Side-chain replacements in a minibinder against a Chloroflexota cupin

A phenylalanine stood out among the mostly aliphatic strand residues at the binding site of the target, a cupin from Chloroflexota. The starting binder had 75 residues. All structures and binding outcomes described here were computed, not measured.

Target sequence: MPRGDEPLGEVATDVLFENDKVKIWNLIVNPGETSDWHMHGRDYVTIVVEGAGLKVEFDDGRVEDSPSSVGTYRYHGEHQIHRVHNDRETRYVNVLVELKES

Starting binder sequence: MLYIYIYTEAEAEAAAPRRPPRRRRSLRRAARAARRARRGGLRVDPAGIYVVQHNPDIISIITKDFRIIFLVLEQ

In silico complex, binder last:
């Protein structure tokens, strides 16, 4: 089901660090929790710290399973509006590193 | 460029014995910081993640299980 008129939220949960090159966040998604809809305005890297992955729902209603394991990382160069769902029984945490390229 | 290295605390502490370049010195500093964070007065961070900037190009992220994510942000 495509996204309606919901406003966009922040890309992650807490800002951990920021300088002129990066902005680093945690993302914390508890069991059964869904994030706000968001769009990353920057390329970013996610590094899994806890959990086993999330489901990703895109603006057009498409849903992808994104299983993962602790210590894996991914680079994200696409900037689609999406939200994430933790339908597992364990907490999901990653570190999200936004890249401030000039 | 972004380079990502993920180390256990022990691996970071064992970085080469030679006169260390900036990267290796930063790894050893991150490992010591991780040990201090484990013992010291940790304020509540729901995810237990700690960030150390060594210089503008080198940042460590220390996680709850004391893995060290080493970011190198060279040109």
């Amino acid at each position: 089901m495509p996204r309606g008129d919901e406003p966009l939220g922040e890309v992650a949960t807490d800002v951990l660090f920021e300088n002129d090159k990066v902005k680093i966040w945690n993302l914390i998604v508890n069991p059964g929790e869904t994030s706000d809809w968001h769009m990353h305005g920057r390329d970013y890297v996610t590094i899994v710290v806890e959990g086993a992955g999330l489901k990703v729902e895109f603006d057009d209603g498409r849903v992808e399973d994104s299983p993962s394991s602790v210590g894996t990382y991914r680079y994200h160069g696409e900037h689609q509006i999406h939200r994430v769902h933790n339908d597992r029984e364990t907490r999901y945490v990653n570190v999200l590193v936004e890249l401030k390229e000039s | 460029m972004l380079y990502i290295y993920i180390y256990t605390e022990a691996e970071a502490e064992a970085a080469a014995p030679r006169r260390p370049p900036r990267r290796r010195r930063s790894l050893r500093r991150a490992a010591r910081a991780a040990r201090r964070a484990r013992r010291g007065g940790l304020r509540v961070d729901p995810a237990g993640i700690y960030v150390v900037q060594h210089n503008p190009d080198i940042i460590s992220i220390i996680t709850k299980d004391f893995r060290i994510i080493f970011l190198v942000l060279e040109q």

In the starting model, binder V51, Q53 and I59 surrounded that phenylalanine, target F17, while other hydrophobic binder residues covered the neighboring strands. Salt bridges joined binder D57 to target K21 and binder K64 to target E50. Each step made two replacements in the baseline, the best design up to that point. Replacements always refer to binder positions.

Step 1 introduced I49M+I61M, and relative to the baseline the binder showed a loss of predicted affinity. Binder I49, in a loop, had rested on target L16 and V95, and binder I61, in strand 3, on target I24 and V95. The variant could not be placed with confidence, so its contacts were unknown. Flexible methionines may have fitted this surface less well than β-branched isoleucines.

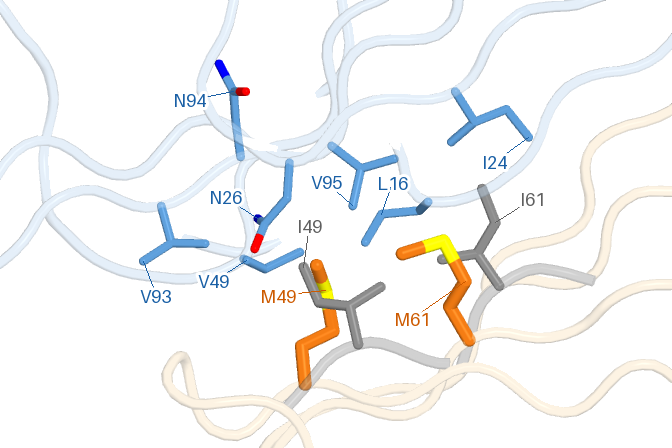
I49M+I61M near target L16, I24 and V95, with old side chains in gray, new ones in orange and target residues in blue. Each close-up shows one of several predicted models, with close polar atoms joined by dashes; a bond that most other predictions lack is treated as absent in the text.

In step 2, V51F+P56Q was classed as affinity-reducing in the prediction. Binder V51 in strand 2 had packed against target L16 and F17, while loop residue P56 only grazed target N19 and K21. Again no reliable pose emerged. The ring may have been too bulky, or the loop may have depended on proline's rigidity.

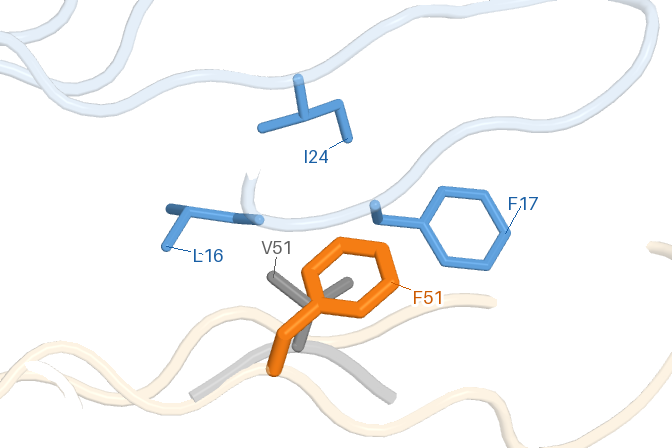
V51F beside target L16, F17 and I24.

Step 3 tested D45N+K64R, a probable improvement in modelled binding, and this became the baseline. Binder D45 had brushed target N26, whereas the asparagine made no lasting contact. In the loop at binder position 64, arginine retained both the salt bridge to target E50 and the proximity to the like-charged target R91. These nearly unchanged contacts did not explain the gain.

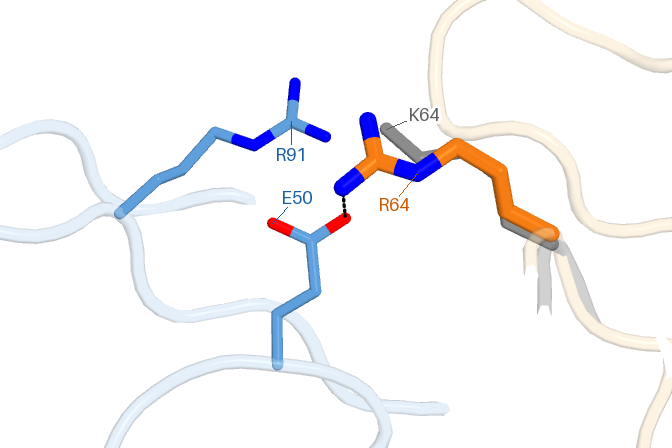
K64R with target E50 and R91.

Computationally, the step 4 binder carrying V51I+R64P bound less favorably than the baseline. Binder V51 had reached target L16, F17 and I24, but isoleucine touched only the first two. Binder P64 packed against target V49 and gave up the bridge to target E50. Either loss could have contributed, and removing the charge near target R91 apparently did not compensate.

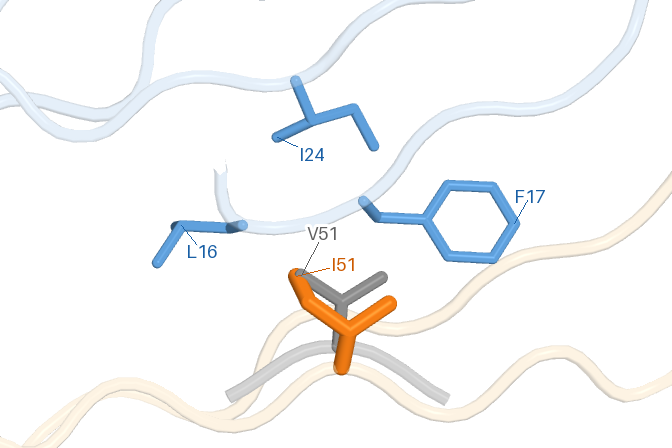
V51I among target L16, F17 and I24.

When I6L+I69F was introduced in step 5, predicted binding weakened. In binder strand 1, L6 kept the isoleucine's contact with target Y73 and added target I47. In strand 4, F69 stayed on target I47 and added target G71. The wider contact did not account for the decline, though losing two β-branched residues, which suit strands, may have mattered.

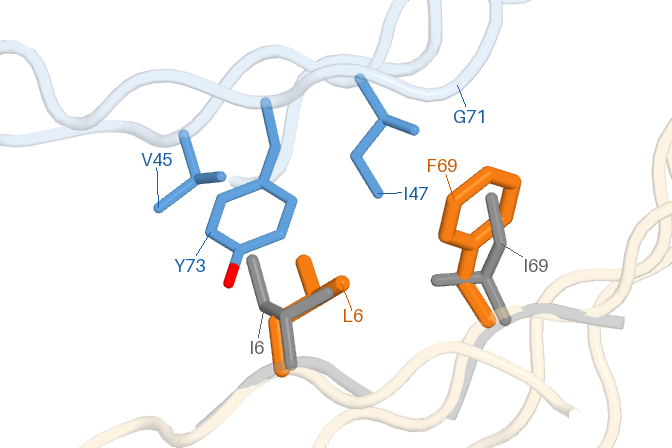
I6L+I69F with target V45, I47, G71 and Y73.

Step 6 concerned V44R+Q53E, with which computed binding improved, and both replacements were carried forward. Binder loop position 44 had no stable target contact before or after. In strand 2, binder E53 lay against target F17 as the glutamine had, and also formed a hydrogen bond to target N19. A carboxylate is a good acceptor for an asparagine amide, making this a plausible source of the gain, although it was not tested alone. Binder L2 also gained target V45, and binder A47 moved from target I28 to N26.

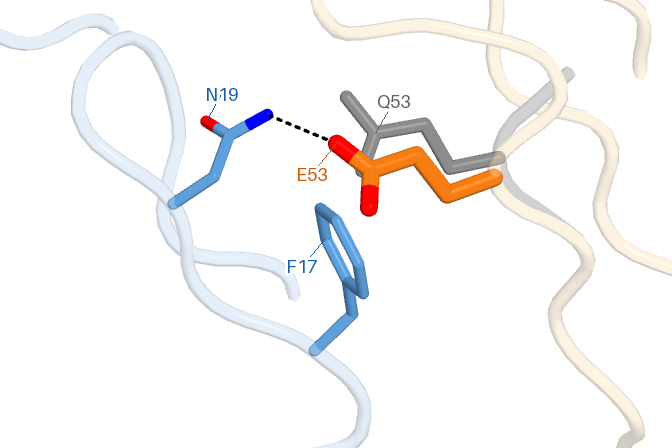
Q53E next to target F17 and N19.

Compared with the baseline, the step 7 binder carrying I6V+R64K showed lower predicted affinity. Binder I6 had packed on target G71, but the shorter valine only skimmed target G71 and Y73. Binder K64 bridged to target E50, which R64 had not done in this baseline's model, and remained near target R91. The bridge evidently did not suffice, perhaps because packing thinned at binder position 6 and binder L2 left target V45.

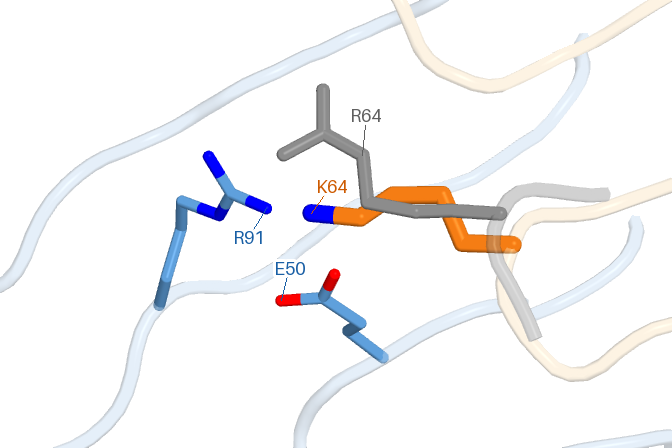
R64K with target E50 and R91.

In step 8, L2N+Q75S was scored by the prediction as strongly affinity-reducing. Binder N2 traded the leucine's packing on target V45 for a hydrogen bond to the backbone of target K100. Binder position 75 had no steady contact in either form. The pose shifted, and binder I4 lost target V45 and Y73, suggesting that the leucine had helped anchor this end of the binder.

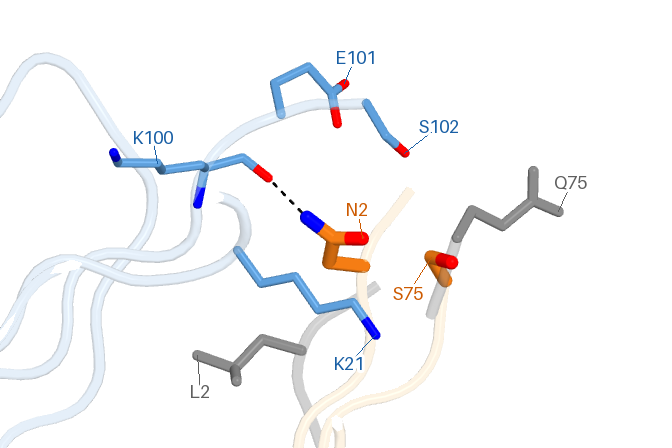
L2N+Q75S near target K21, K100, E101 and S102, with the old binder laid onto the new pose.

Step 9 tested N45T+D57E, a probable wash in modelled binding, and the baseline was retained. Binder T45 lost the asparagine's faint contact with target L16. The longer binder E57 packed against target K21 instead of forming the aspartate's salt bridge. That loop therefore seemed tolerant of either arrangement.

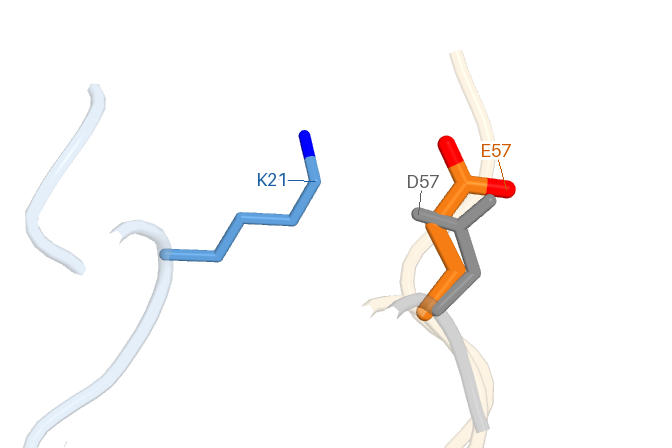
D57E beside target K21.

In the computation, the step 10 binder carrying P17E+V52M bound more favorably than the baseline and replaced it. Neither binder position 17, in helix 1, nor 52, in strand 2, held a target contact before or after. The binder's N-terminal segment nevertheless rearranged: L2 left target V45 for K21, I4 left target V45 and Y73 for L99, and I6 gained target V45. Any benefit was presumably indirect, possibly through relief of a proline in a helix.

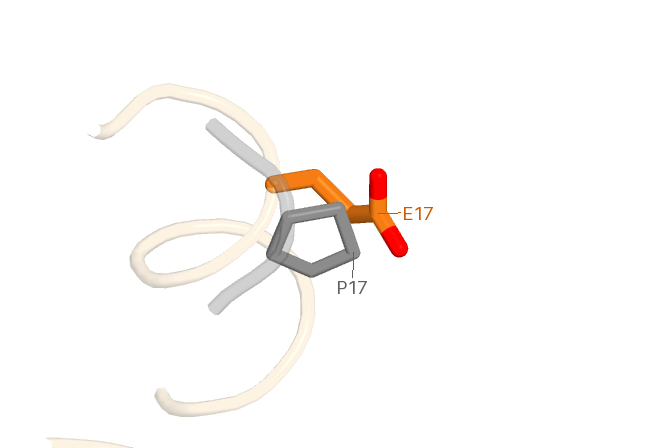
P17E, with the old binder laid onto the new pose and no target residue close enough to be drawn.

With R67K+I69L introduced into binder strand 4 in step 11, predicted binding was greatly weakened. Binder R67 had lightly touched target V70 and G71, and binder I69 had packed on target I47. Neither new residue held a contact. Binder R64 also lost its bridge to target E50, and binder L71 left target V97. Together with step 5, this suggested that isoleucine's shape suited position 69, although neither step isolated it.

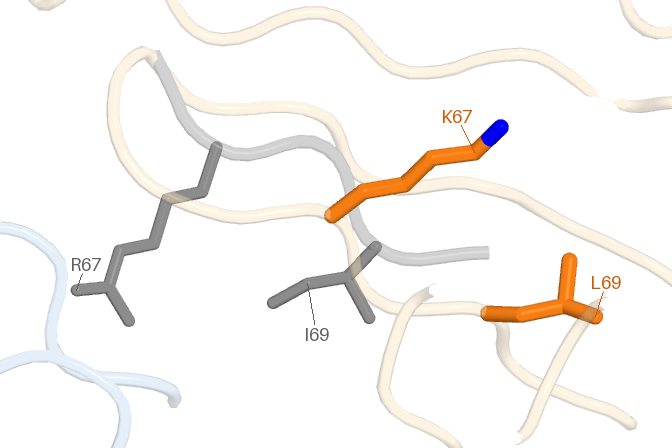
R67K+I69L, with the old binder laid onto the new pose and no target residue close enough to be drawn.

For E53I+Q75K, examined in step 12, computed binding worsened. Binder I53 still packed on target F17 but could not hydrogen-bond to target N19. Binder K75 lost the glutamine's marginal contacts with target K21 and S102, and the N-terminal packing changed again. Hydrophobic contact alone appeared to be a poor substitute for the glutamate.

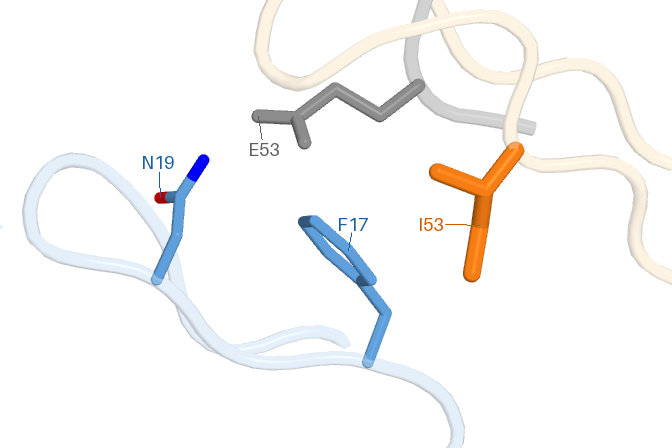
E53I with target F17 and N19.

Against the baseline, the step 13 binder carrying E53D+D65N showed a large drop in predicted affinity. Binder E53 had engaged target F17 and N19, while loop residue D65 had only grazed target V70. No dependable pose was obtained. Aspartate keeps the charge but is one methylene shorter, so reach may have mattered, though an effect of D65N could not be excluded.

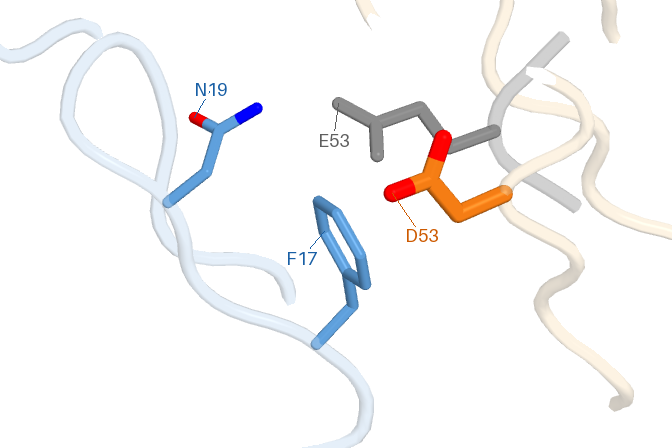
E53D near target F17 and N19.

The prediction marked E53R+L73F, in step 14, as sharply affinity-reducing. Binder R53 stayed on target F17 without bonding to target N19. In strand 4, binder F73 kept the leucine's contact with target V22 but not with K21. Binder V51 also lost target F17, and binder L2 lost target L99. The two larger side chains may have disturbed the surrounding packing.

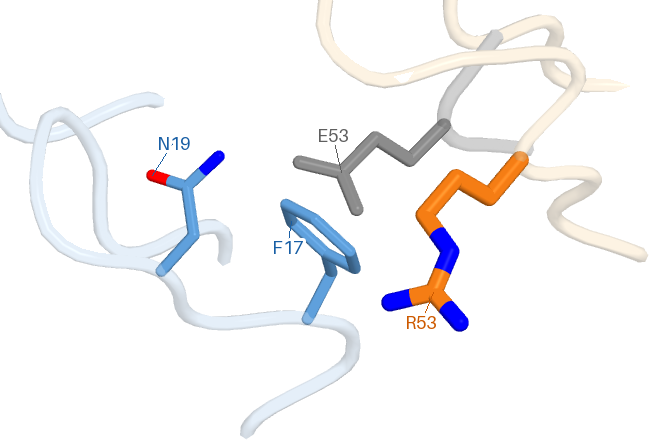
E53R beside target F17 and N19.

Step 15 tested G40R+F66N, a likely improvement in modelled binding, and it became the baseline. Neither binder position 40, in helix 2, nor 66, in strand 4, had a steady target contact before or after. Binder N45 gained a hydrogen bond to target N26, while binder I49 lost target L16 and V95. These mixed changes did not clearly explain the gain, which may have arisen within the binder's own fold.

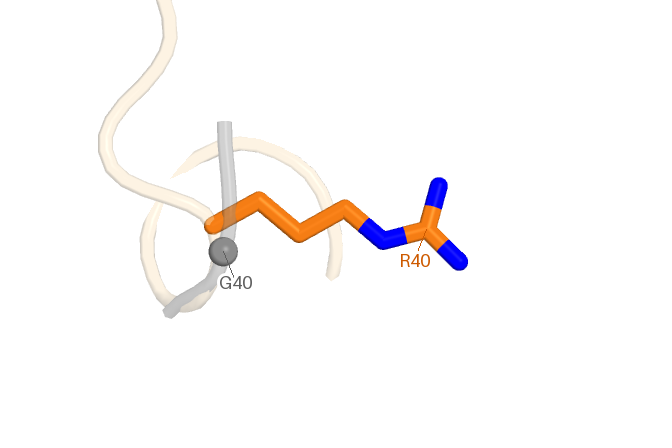
G40R, with no target residue close enough to be drawn.

Computationally, the step 16 binder carrying I6K+A47S compared unfavorably with the baseline. Binder I6 had packed on target V45, I47 and Y73. Lysine lost V45, kept the others and donated a hydrogen bond to the backbone of target G71. Binder S47 bonded to target N26 and packed on target I28, where alanine had barely reached. Binder L71 left target V97. The new polar bonds may not have repaid the lost packing and the cost of placing a charge on a hydrophobic patch.

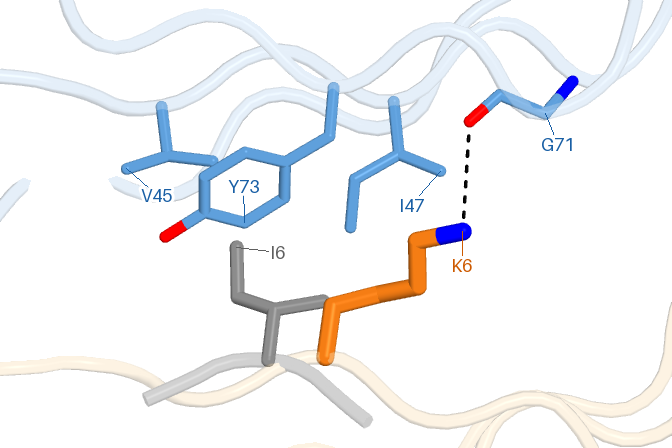
I6K among target V45, I47, G71 and Y73.

When A15E+P56E was introduced in step 17, predicted binding weakened markedly. Binder position 15, in helix 1, remained without a stable contact, and binder E56 grazed target N19 and K21 much as proline had. These contacts did not explain the decline, although the N-terminal packing shifted. As in step 2, losing the proline may have loosened the loop between binder E53 and D57.

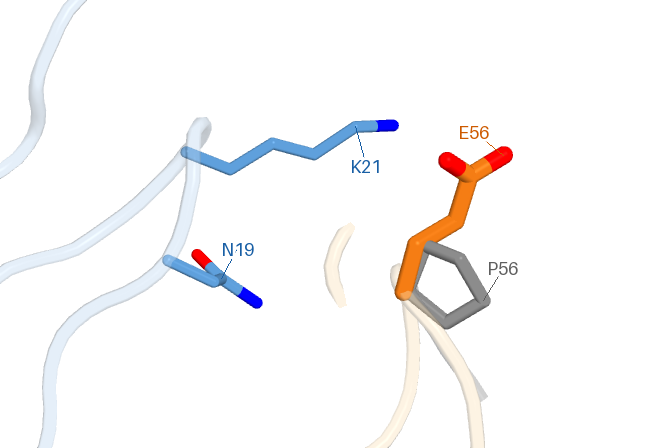
P56E near target N19 and K21.

The best design overall came from step 15 and carried P17E+G40R+V44R+D45N+V52M+Q53E+K64R+F66N. It was predicted to bind far better than the starting binder, with a confidently modelled interface.

Final binder sequence: MLYIYIYTEAEAEAAAERRPPRRRRSLRRAARAARRARRRGLRRNPAGIYVMEHNPDIISIITRDNRIIFLVLEQ

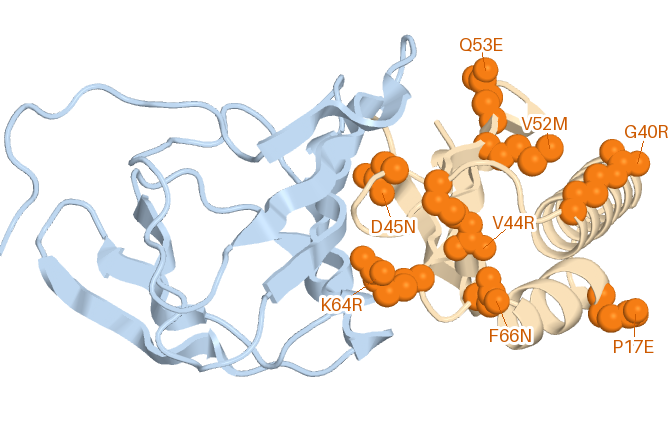
The final complex, with the target in pale blue, the binder in pale orange and side chains differing from the start as orange spheres.

The predictions favored a mainly aliphatic binder face against this target's strands. Binder V51 and I59 covered target F17 and its neighbors L16 and I24. Binder I61 met target V95, T63 met V49, I69 met I47, L71 met V97, and L73 met K21 and V22. At the N-terminus, binder L2 and I4 lay on target L99, and binder I6 on target V45, I47 and Y73.

Polar residues were favored around this face, especially glutamate at binder position 53, which could both pack on target F17 and bond to target N19. Binder position 57 accepted either acidic residue beside target K21, and binder R64 paired with target E50 despite the nearby target R91. Binder N45 and Q75 bonded to target N26 and E101, respectively.

The predictions disfavored designs with aromatics at binder positions 51, 69 or 73, polar residues at 2 or 6, methionines at 49 and 61, or loss of P56, E53 or I69. Because replacements were always paired, these preferences remained inferences, and additional contacts alone were no assurance of better predicted binding.